# Reshaping a minibinder for an anti-sigma factor antagonist

An arginine on a loop, set between a threonine and a leucine, is the landmark of this binding site. Hydrophobic side chains lie around it, and three more arginines line a nearby helix. The target is an anti-sigma factor antagonist from an Acidobacteriota bacterium, or possibly one domain of it.

Target sequence: MARRHTRLTPKLRGNSVPLSLTACAVGSVTIIRCSGRIVTGAEADGLRRHVSTLLPDCRDIVLHLGSVAFIDSTGMGTLARLLTSARRCGGDVKLCNVTGEILKVLHITRLNTLFQIHESEEAAVSSFSQGMPGRRVARV

The binder is a 68-residue miniprotein that meets the site with helices 1 and 3.

Starting design: DDDEDLFFRILELLQFFEEFASEEQKKLIRRLYEAFKNKKYSERDIELLFELIEILAENALEKYYSKN

Modelled complex:
């Protein structure tokens, strides 16, 4: 093969790690642990579909992004869509464990201003409870 | 409503990004702003809002990472 240093597949985007989602419930809150990349294609579509199966019933959602290595503009739009869908059902989407490059790109795009971002799953889950308990008005 | 508050926060975000927008995209942002402000918006308008978020976020990231 005559190679002049340019016949390589032009830039494998390399690092294409499929997005994997693991969900669990803590009370009425659903935690979705995301691992891999939240990018254009099956990854972003899969995340949207997964959340759509939860709504409207499981409307208090935490996205754990601690194992997400990369997010593109479609992925960020997807987060905004998920937030909007949950808010329209009377719930919310909160983020946790957002560090490194993900936190940087959320800041650059100012999308961080739309979400509550918590340091841990526990903090994010607790934030829903603090707003949910029935009124503790002086009943005594 | 909660939807209204969120849509206005998204519109504020899009106004921040107008410097990365084409003239057509600027017109669309202004049109969406009026639609949401007057509470005369469709599900199509909501979809257009998200399409703009994706486009303008890409433009902002491109500018940030481009060092030419």
């Amino acid at each position: 093969m005559a190679r002049r240093h340019t016949r390589l597949t032009p830039k494998l985007r390399g690092n294409s790690v499929p997005l994997s989602l693991t969900a669990c419930a803590v009370g009425s809150v659903t935690i979705i642990r995301c691992s891999g990349r939240i990018v254009t294609g099956a990854e972003a579509d899969g995340l949207r579909r997964h959340v759509s199966t939860l709504l409207p019933d499981c409307r208090d959602i935490v996205l754990h992004l601690g194992s997400v290595a990369f997010i593109d503009s479609t992925g960020m739009g997807t987060l905004a869509r998920l937030l909007t869908s949950a808010r329209r059902c009377g719930g919310d989407v909160k983020l946790c464990n957002v560090t490194g490059e993900i936190l940087k790109v959320l800041h650059i795009t100012r999308l961080n201003t739309l979400f509550q971002i918590h340091e841990s799953e526990e903090a994010a889950v607790s934030s829903f409870s603090q707003g949910m308990p029935g009124r503790r008005v002086a009943r005594v | 409503d909660d939807d209204e508050d969120l849509f206005f926060r998204i519109l504020e975000l899009l106004q921040f990004f107008e410097e990365f927008a084409s003239e057509e995209q600027k017109k669309l942002i202004r049109r969406l702003y009026e639609a949401f402000k007057n509470k005369k918006y469709s599900e199509r308008d909501i979809e257009l809002l998200f399409e703009l978020i994706e486009i303008l976020a890409e433009n902002a990231l491109e500018k940030y990472y481009s060092k030419n």

All structures here are models, and computation rather than measurement decides whether a mutation is expected to strengthen binding, weaken it or leave it alone. Every mutation is in the binder, and every residue numbered 70 or above belongs to the target. Each trial builds on the best design so far and is compared with it.

## R9E+F50Y

R9 in binder helix 1 grazes the target's L114, while F50 in helix 3 rests against A80, R81 and T84. What happens when the first reverses its charge and the second gains a hydroxyl?

The predicted effect is negative, and both mutations are dropped. E9 forms a salt bridge with R87 and contacts L114. Y50 hydrogen-bonds to T84 but leaves A80, and binder E54 loses its salt bridge with R81. The new polar contacts may not repay the cost of shedding water, though neither mutation is tested alone.

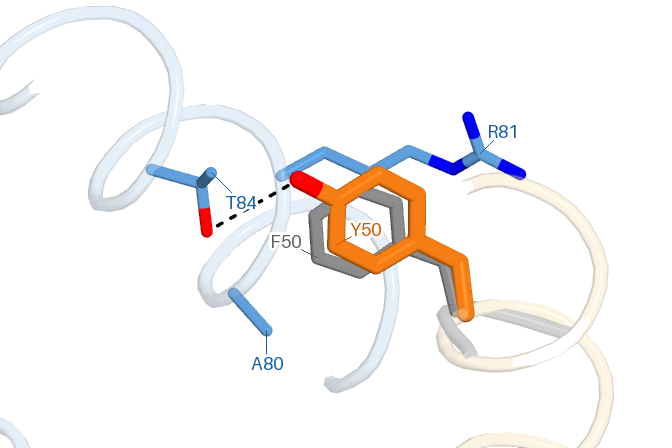
F50Y, with the old side chain in gray, the new one in orange and target residues A80, R81 and T84 in blue. Only one of the repeated predictions is pictured each time, with dashes for its possible hydrogen bonds; only those that persist from model to model count as bonds in the text.

## L6A+E58R

L6 in helix 1 lies against the target's L83, T84 and R87, and E58 in helix 3 just reaches S73. How do a small alanine and a basic arginine compare?

The predicted effect is neutral, so the starting design stays. A6 retains only R87, R58 skims S73 and T74, and binder F7 picks up R88. That added contact may offset the lost leucine surface.

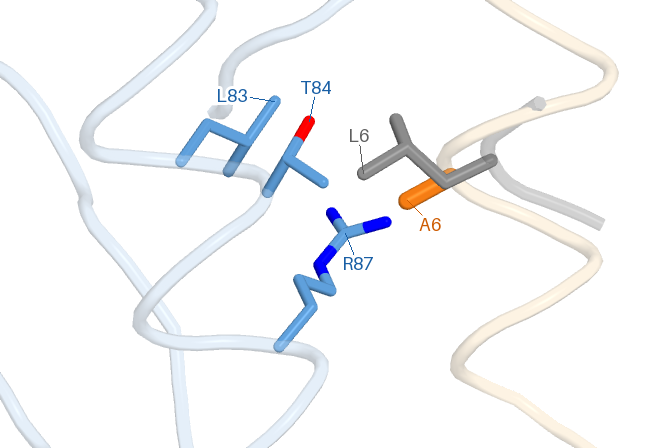
L6A beside target residues L83, T84 and R87.

## L13I+E51D

What if L13, which joins helix 1 to the target's R110 and L111, becomes isoleucine, while E51, which brushes R81 from helix 3, shortens to aspartate?

Predicted binding hardly moves, and the pair is set aside. I13 adds L114 and D51 makes a salt bridge with R81, but binder L61 loses M76. The gains and the loss may cancel.

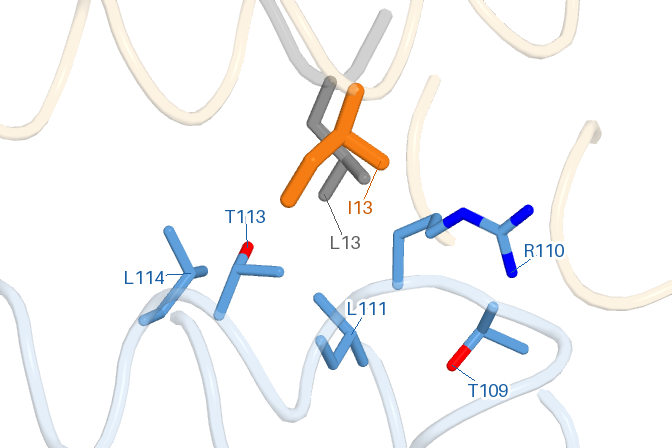
L13I among target residues R110, L111 and L114.

## D3N+E54M

D3, early in helix 1, forms a salt bridge with the target's R88. E54 in helix 3 forms another with R81 and touches T74 and G77. What follows when both lose their charge?

This trial has a negative predicted effect and is not kept. N3 touches R87 and R88 and hydrogen-bonds to the R88 backbone, while M54 holds only T74. Giving up both salt bridges on an arginine-rich surface is a plausible cause.

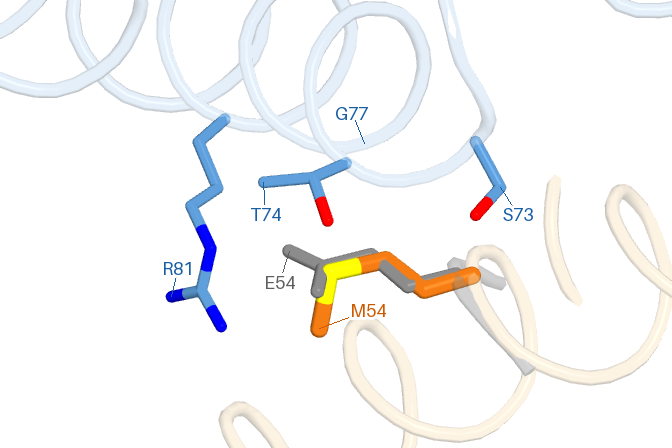
E54M near target residues S73, T74, G77 and R81.

## F17S+E54N

F17 in helix 1 covers the target's T109 and R110, and E54 spans T74, G77 and R81. How does the design fare with small polar residues at both positions?

It comes out about level in the prediction, and neither mutation is adopted. S17 and N54 make only glancing contacts, binder A57 gains S73, and L61 leaves M76. Apparently neither the ring at 17 nor the salt bridge from 54 is indispensable.

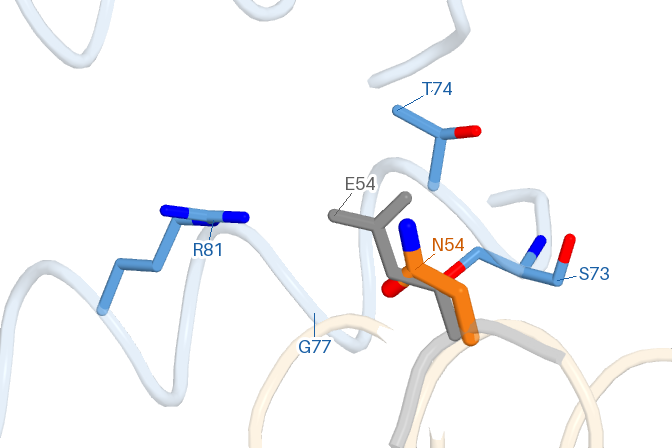
E54N with target residues S73, T74, G77 and R81.

## F50I+Y64W

F50 sits on the target's A80, R81 and T84, and Y64, late in helix 3, leans on I108. What comes of shrinking the first and enlarging the second?

The predicted result is a tie, which leaves the starting design in place. I50 gives up T84, W64 adds K104, and binder I46 meets R88, while D3 and E54 lose their salt bridges. Fresh packing may compensate for these losses.

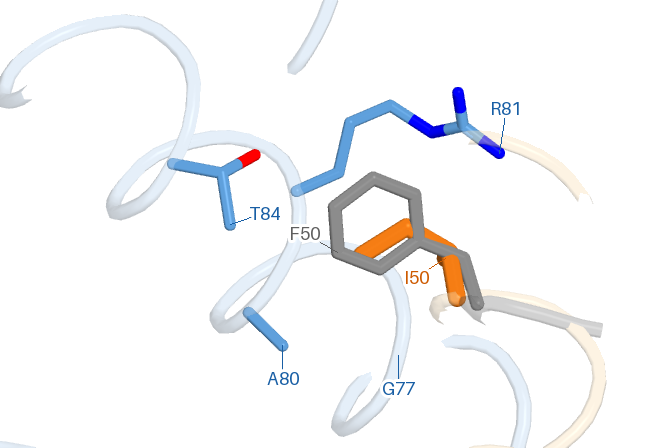
F50I facing target residues G77, A80, R81 and T84.

## A57K+A60Y

Two alanines in helix 3 face the target, A57 touching T109 and A60 only just reaching I108. What do lysine and tyrosine do in their place?

Their predicted effect is strongly negative, and they are discarded. The model finds no reliable placement for the binder, so there are no new contacts to interpret. A charge near hydrophobic residues, the combined bulk, or both could be responsible.

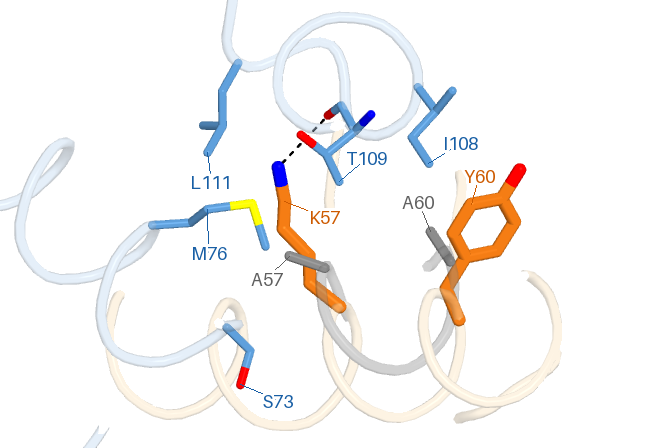
A57K+A60Y with target residues S73, M76, I108, T109 and L111.

## E43K+A60V

E43 in helix 3 pairs with the target's R88, and A60 sits at the edge of I108. Does it matter if the acid turns basic and the alanine grows to valine?

The predicted effect is neutral, and the mutations are not carried forward. K43 has no lasting target contact, whereas V60 settles against I108. The salt bridge may contribute little, or the valine may make up for it.

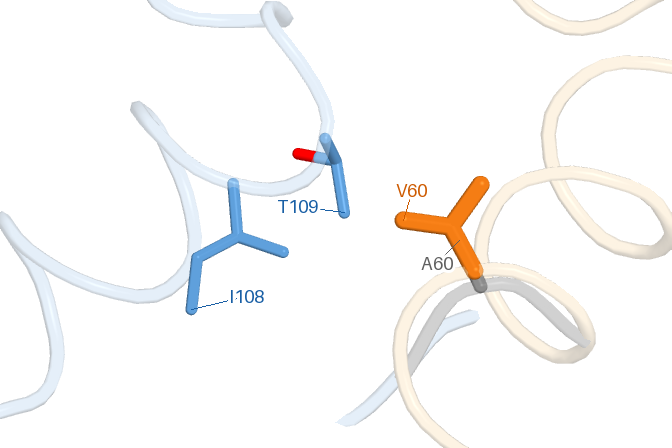
A60V next to target residues I108 and T109.

## F16L+E58Q

How does the binder respond when F16, lying against the target's R110 from helix 1, becomes leucine, and E58, in faint contact with S73, becomes glutamine?

No clear change is predicted, so the best design so far stands. L16 largely withdraws from R110, while Q58 rests on S73 and hydrogen-bonds to it. This looks like one modest contact traded for another.

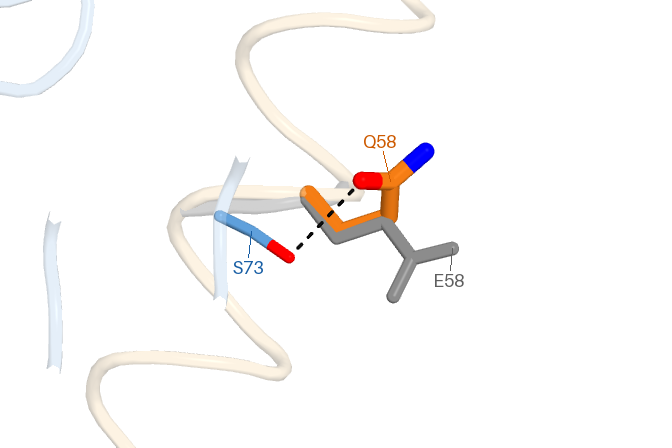
E58Q beside target residue S73.

## L61Y+Y64E

L61 in helix 3 nestles among the target's M76, V105, I108 and T109, and Y64 also touches I108. What is the result of tyrosine at 61 and glutamate at 64?

A large negative effect is predicted, and the pair is rejected. Both new residues contact only I108. Tyrosine may be too large and polar for the patch that leucine occupies, although an acid beside I108 could also hurt.

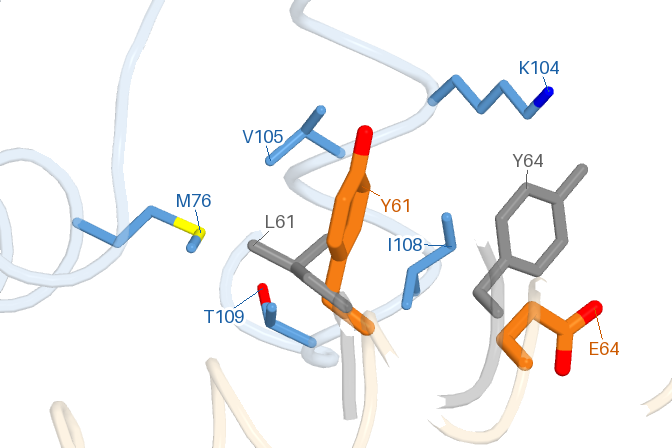
L61Y+Y64E with target residues M76, K104, V105, I108 and T109.

## F17M+F50T

F17 contacts the target's T109 and R110, and F50 contacts A80, R81 and T84. What if methionine and threonine replace these rings?

On balance the predicted effect is neutral, and nothing is kept. M17 merely brushes T109, while T50 retains A80 and R81. Binder E54 exchanges its R81 salt bridge for a hydrogen bond to T74. Neither position seems to require an aromatic ring.

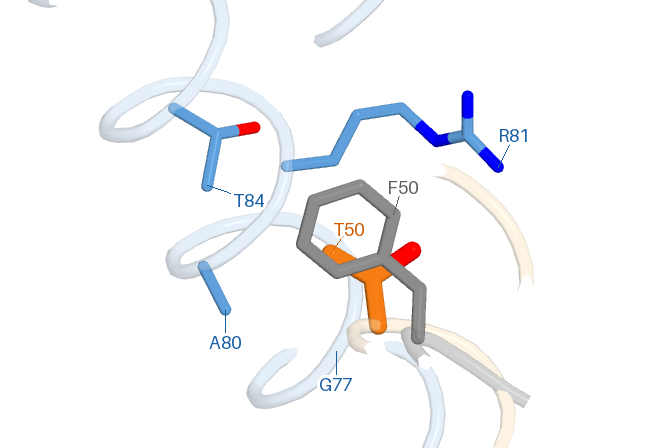
F50T near target residues G77, A80, R81 and T84.

## E54Q+E58D

E54 touches the target's T74 and G77 and pairs with R81, while E58 grazes S73. Where does an amide at 54 with a shorter acid at 58 leave the design?

The predicted effect is negative, so both glutamates stay. Q54 contacts S73 and hydrogen-bonds to T74 but loses G77 and R81, and D58 closes in on S73. The contacts do not readily explain this, since F17S+E54N loses the same salt bridge without a penalty.

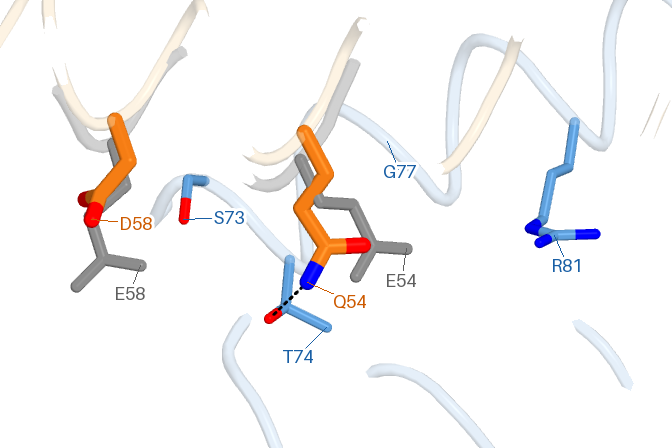
E54Q+E58D alongside target residues S73, T74, G77 and R81.

## E54Y+Y64M

What happens when tyrosine takes over from E54, by the target's T74, G77 and R81, and methionine takes over from Y64, on I108?

The prediction turns strongly negative, and the mutations are abandoned. No dependable model of the complex emerges. A bulky ring might crowd the target helix near G77, but the loss of the aromatic side chain at 64 may matter too.

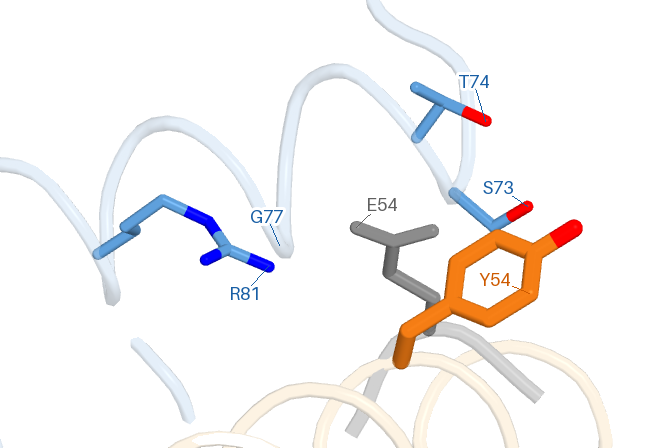
E54Y with target residues S73, T74, G77 and R81.

## D3E+L6A

D3 pairs with the target's R88, and L6 lies across L83, T84 and R87. What does lengthening the acid while trimming the leucine do?

The predicted effect is positive, and this becomes the best design so far. E3 keeps the R88 salt bridge and adds R87, while A6 only skims the leucine's old partners. Binder D2 gains packing and a backbone hydrogen bond with R87, and D5 forms a salt bridge to it, though E54 loses its bridge with R81.

Extra reach and reduced bulk may let the acidic start of helix 1 settle against the arginines. L6A+E58R is neutral, which hints at a role for D3E without isolating it.

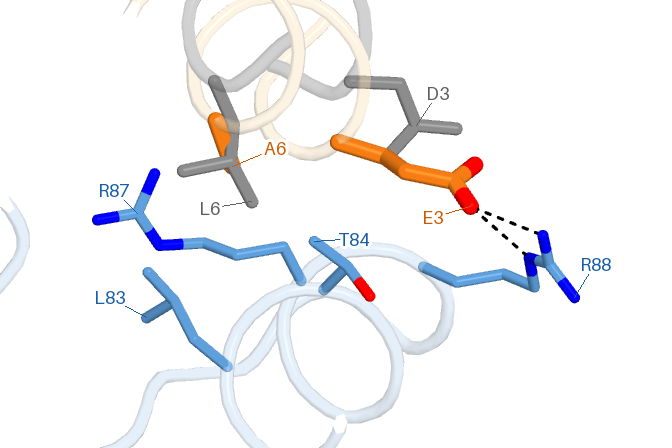
D3E+L6A beside target residues L83, T84, R87 and R88.

## L13I+A57L

In the design carrying D3E+L6A, L13 touches the target's R110, L111 and L114, and A57 touches T109. How do isoleucine at 13 and leucine at 57 perform?

They have a positive predicted effect, and both join the best design so far. Each keeps its predecessor's partners, while binder D5 loses its R87 salt bridge and L61 loses V105 and I108. These contacts do not account for the gain. Leucine may fill the space beside T109 more fully, but the credit belongs to the pair.

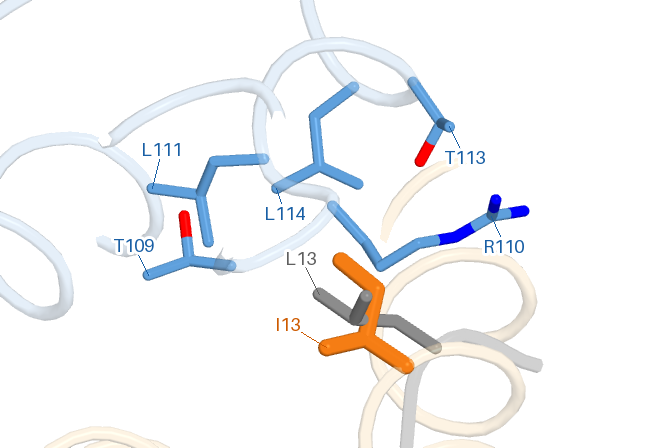
L13I with target residues T109, R110, L111, T113 and L114.

## D2A+K39L

D2 in helix 1 rests on the target's R87 and hydrogen-bonds to it through the backbone. K39, in a binder loop, has no stable target contact. What if both become nonpolar?

Predicted binding is essentially unchanged, and the pair is left out. A2 preserves both interactions with R87, and L39 stays off the interface. A backbone hydrogen bond needs no particular side chain, which probably explains the tolerance.

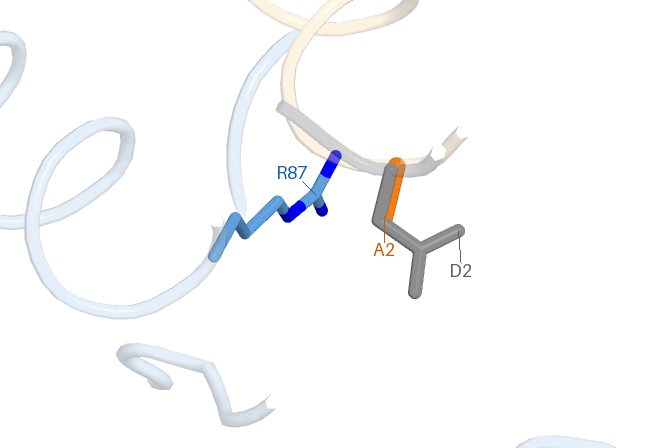
D2A next to target residue R87.

## A6R+L57I

A6 now sits against the target's L83, and L57 against T109. What follows from arginine at 6 and isoleucine at 57?

The predicted effect is sharply negative, so A6 and L57 remain. R6 touches L83 and R87, bringing like charges together. Binder D2 and E3 lose their R87 contacts, including the backbone hydrogen bond. Meanwhile I57 spreads across S73, M76, T109 and L111, and L61 regains V105. Repulsion from R87 is the likelier cause, though a cost from isoleucine cannot be excluded.

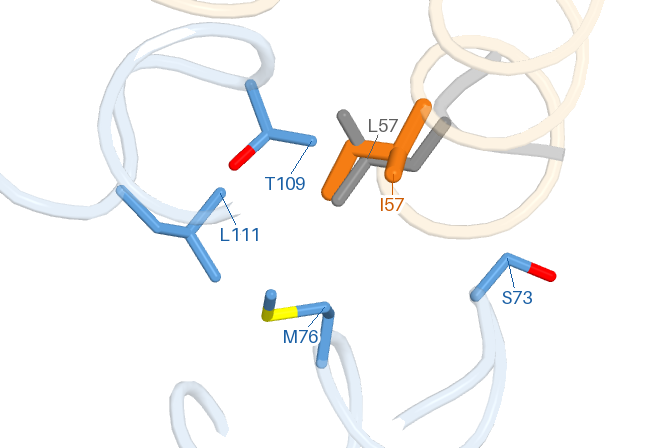
L57I among target residues S73, M76, T109 and L111.

## F17N+L56Y

F17 lies on the target's T109 and R110, while binder L56 in helix 3 makes no consistent target contact. How do asparagine and tyrosine compare?

The predicted effect is neutral, and neither is retained. N17 only grazes R110, but Y56 meets T109 and hydrogen-bonds to its backbone. Binder L57 adds S73 and L111, and L61 adds M76, while packing is lost between D2 and R87 and between E54 and T74. Helix 3 may be recovering what helix 1 gives up.

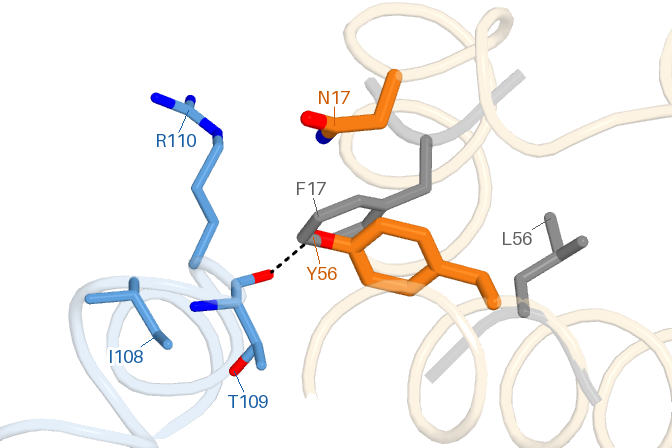
F17N+L56Y near target residues I108, T109 and R110.

## D3E+L6A+L13I+A57L

The best design overall carries these four mutations. Their combined predicted effect relative to the start is strongly positive, and the interface is modelled with confidence.

Final design: DDEEDAFFRILEILQFFEEFASEEQKKLIRRLYEAFKNKKYSERDIELLFELIEILLENALEKYYSKN

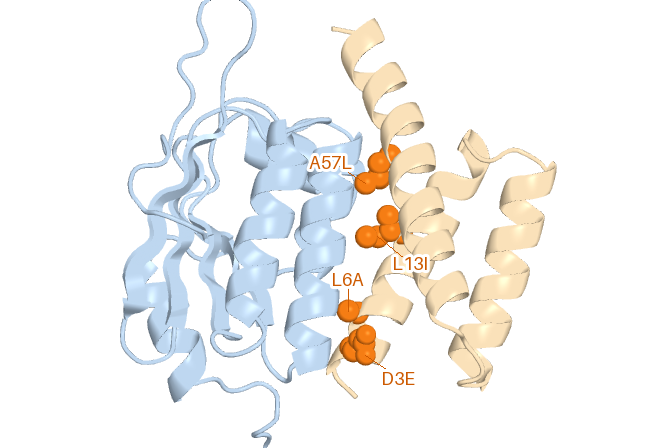
The final complex, with the target in pale blue, the binder in pale orange and the side chains that differ from the start as orange spheres.

## What does this target want from a binder?

The predictions favor acids facing the target's arginine-rich helix. Binder E3 and E43 pair with R88, and E47 with R81, although E43 appears replaceable. Glutamate at 3 with alanine at 6 is the preferred combination, accompanied by a backbone hydrogen bond from position 2 to R87.

Elsewhere they favor medium-sized hydrophobic side chains: binder I10 and I13 against the target's L114, with I13 also on R110 and L111, and L57 and L61 against T109. F7 covers T84, and Y65 covers F70. An aromatic residue looks safest at 64, where tyrosine contacts K104 and I108 and hydrogen-bonds to E101. The rings at 16, 17 and 50 also line the interface, but smaller residues are tolerated there in the pairs tried.

Because mutations come in pairs, the warnings are inferences. The predictions argue against a positive charge at 6, lysine at 57 with tyrosine at 60, tyrosine at 61 with an acid at 64, and an acid at 9 with tyrosine at 50. Pairs that put an uncharged residue larger than asparagine at 54 also fare poorly. An added hydrogen bond or salt bridge does not by itself ensure stronger predicted binding.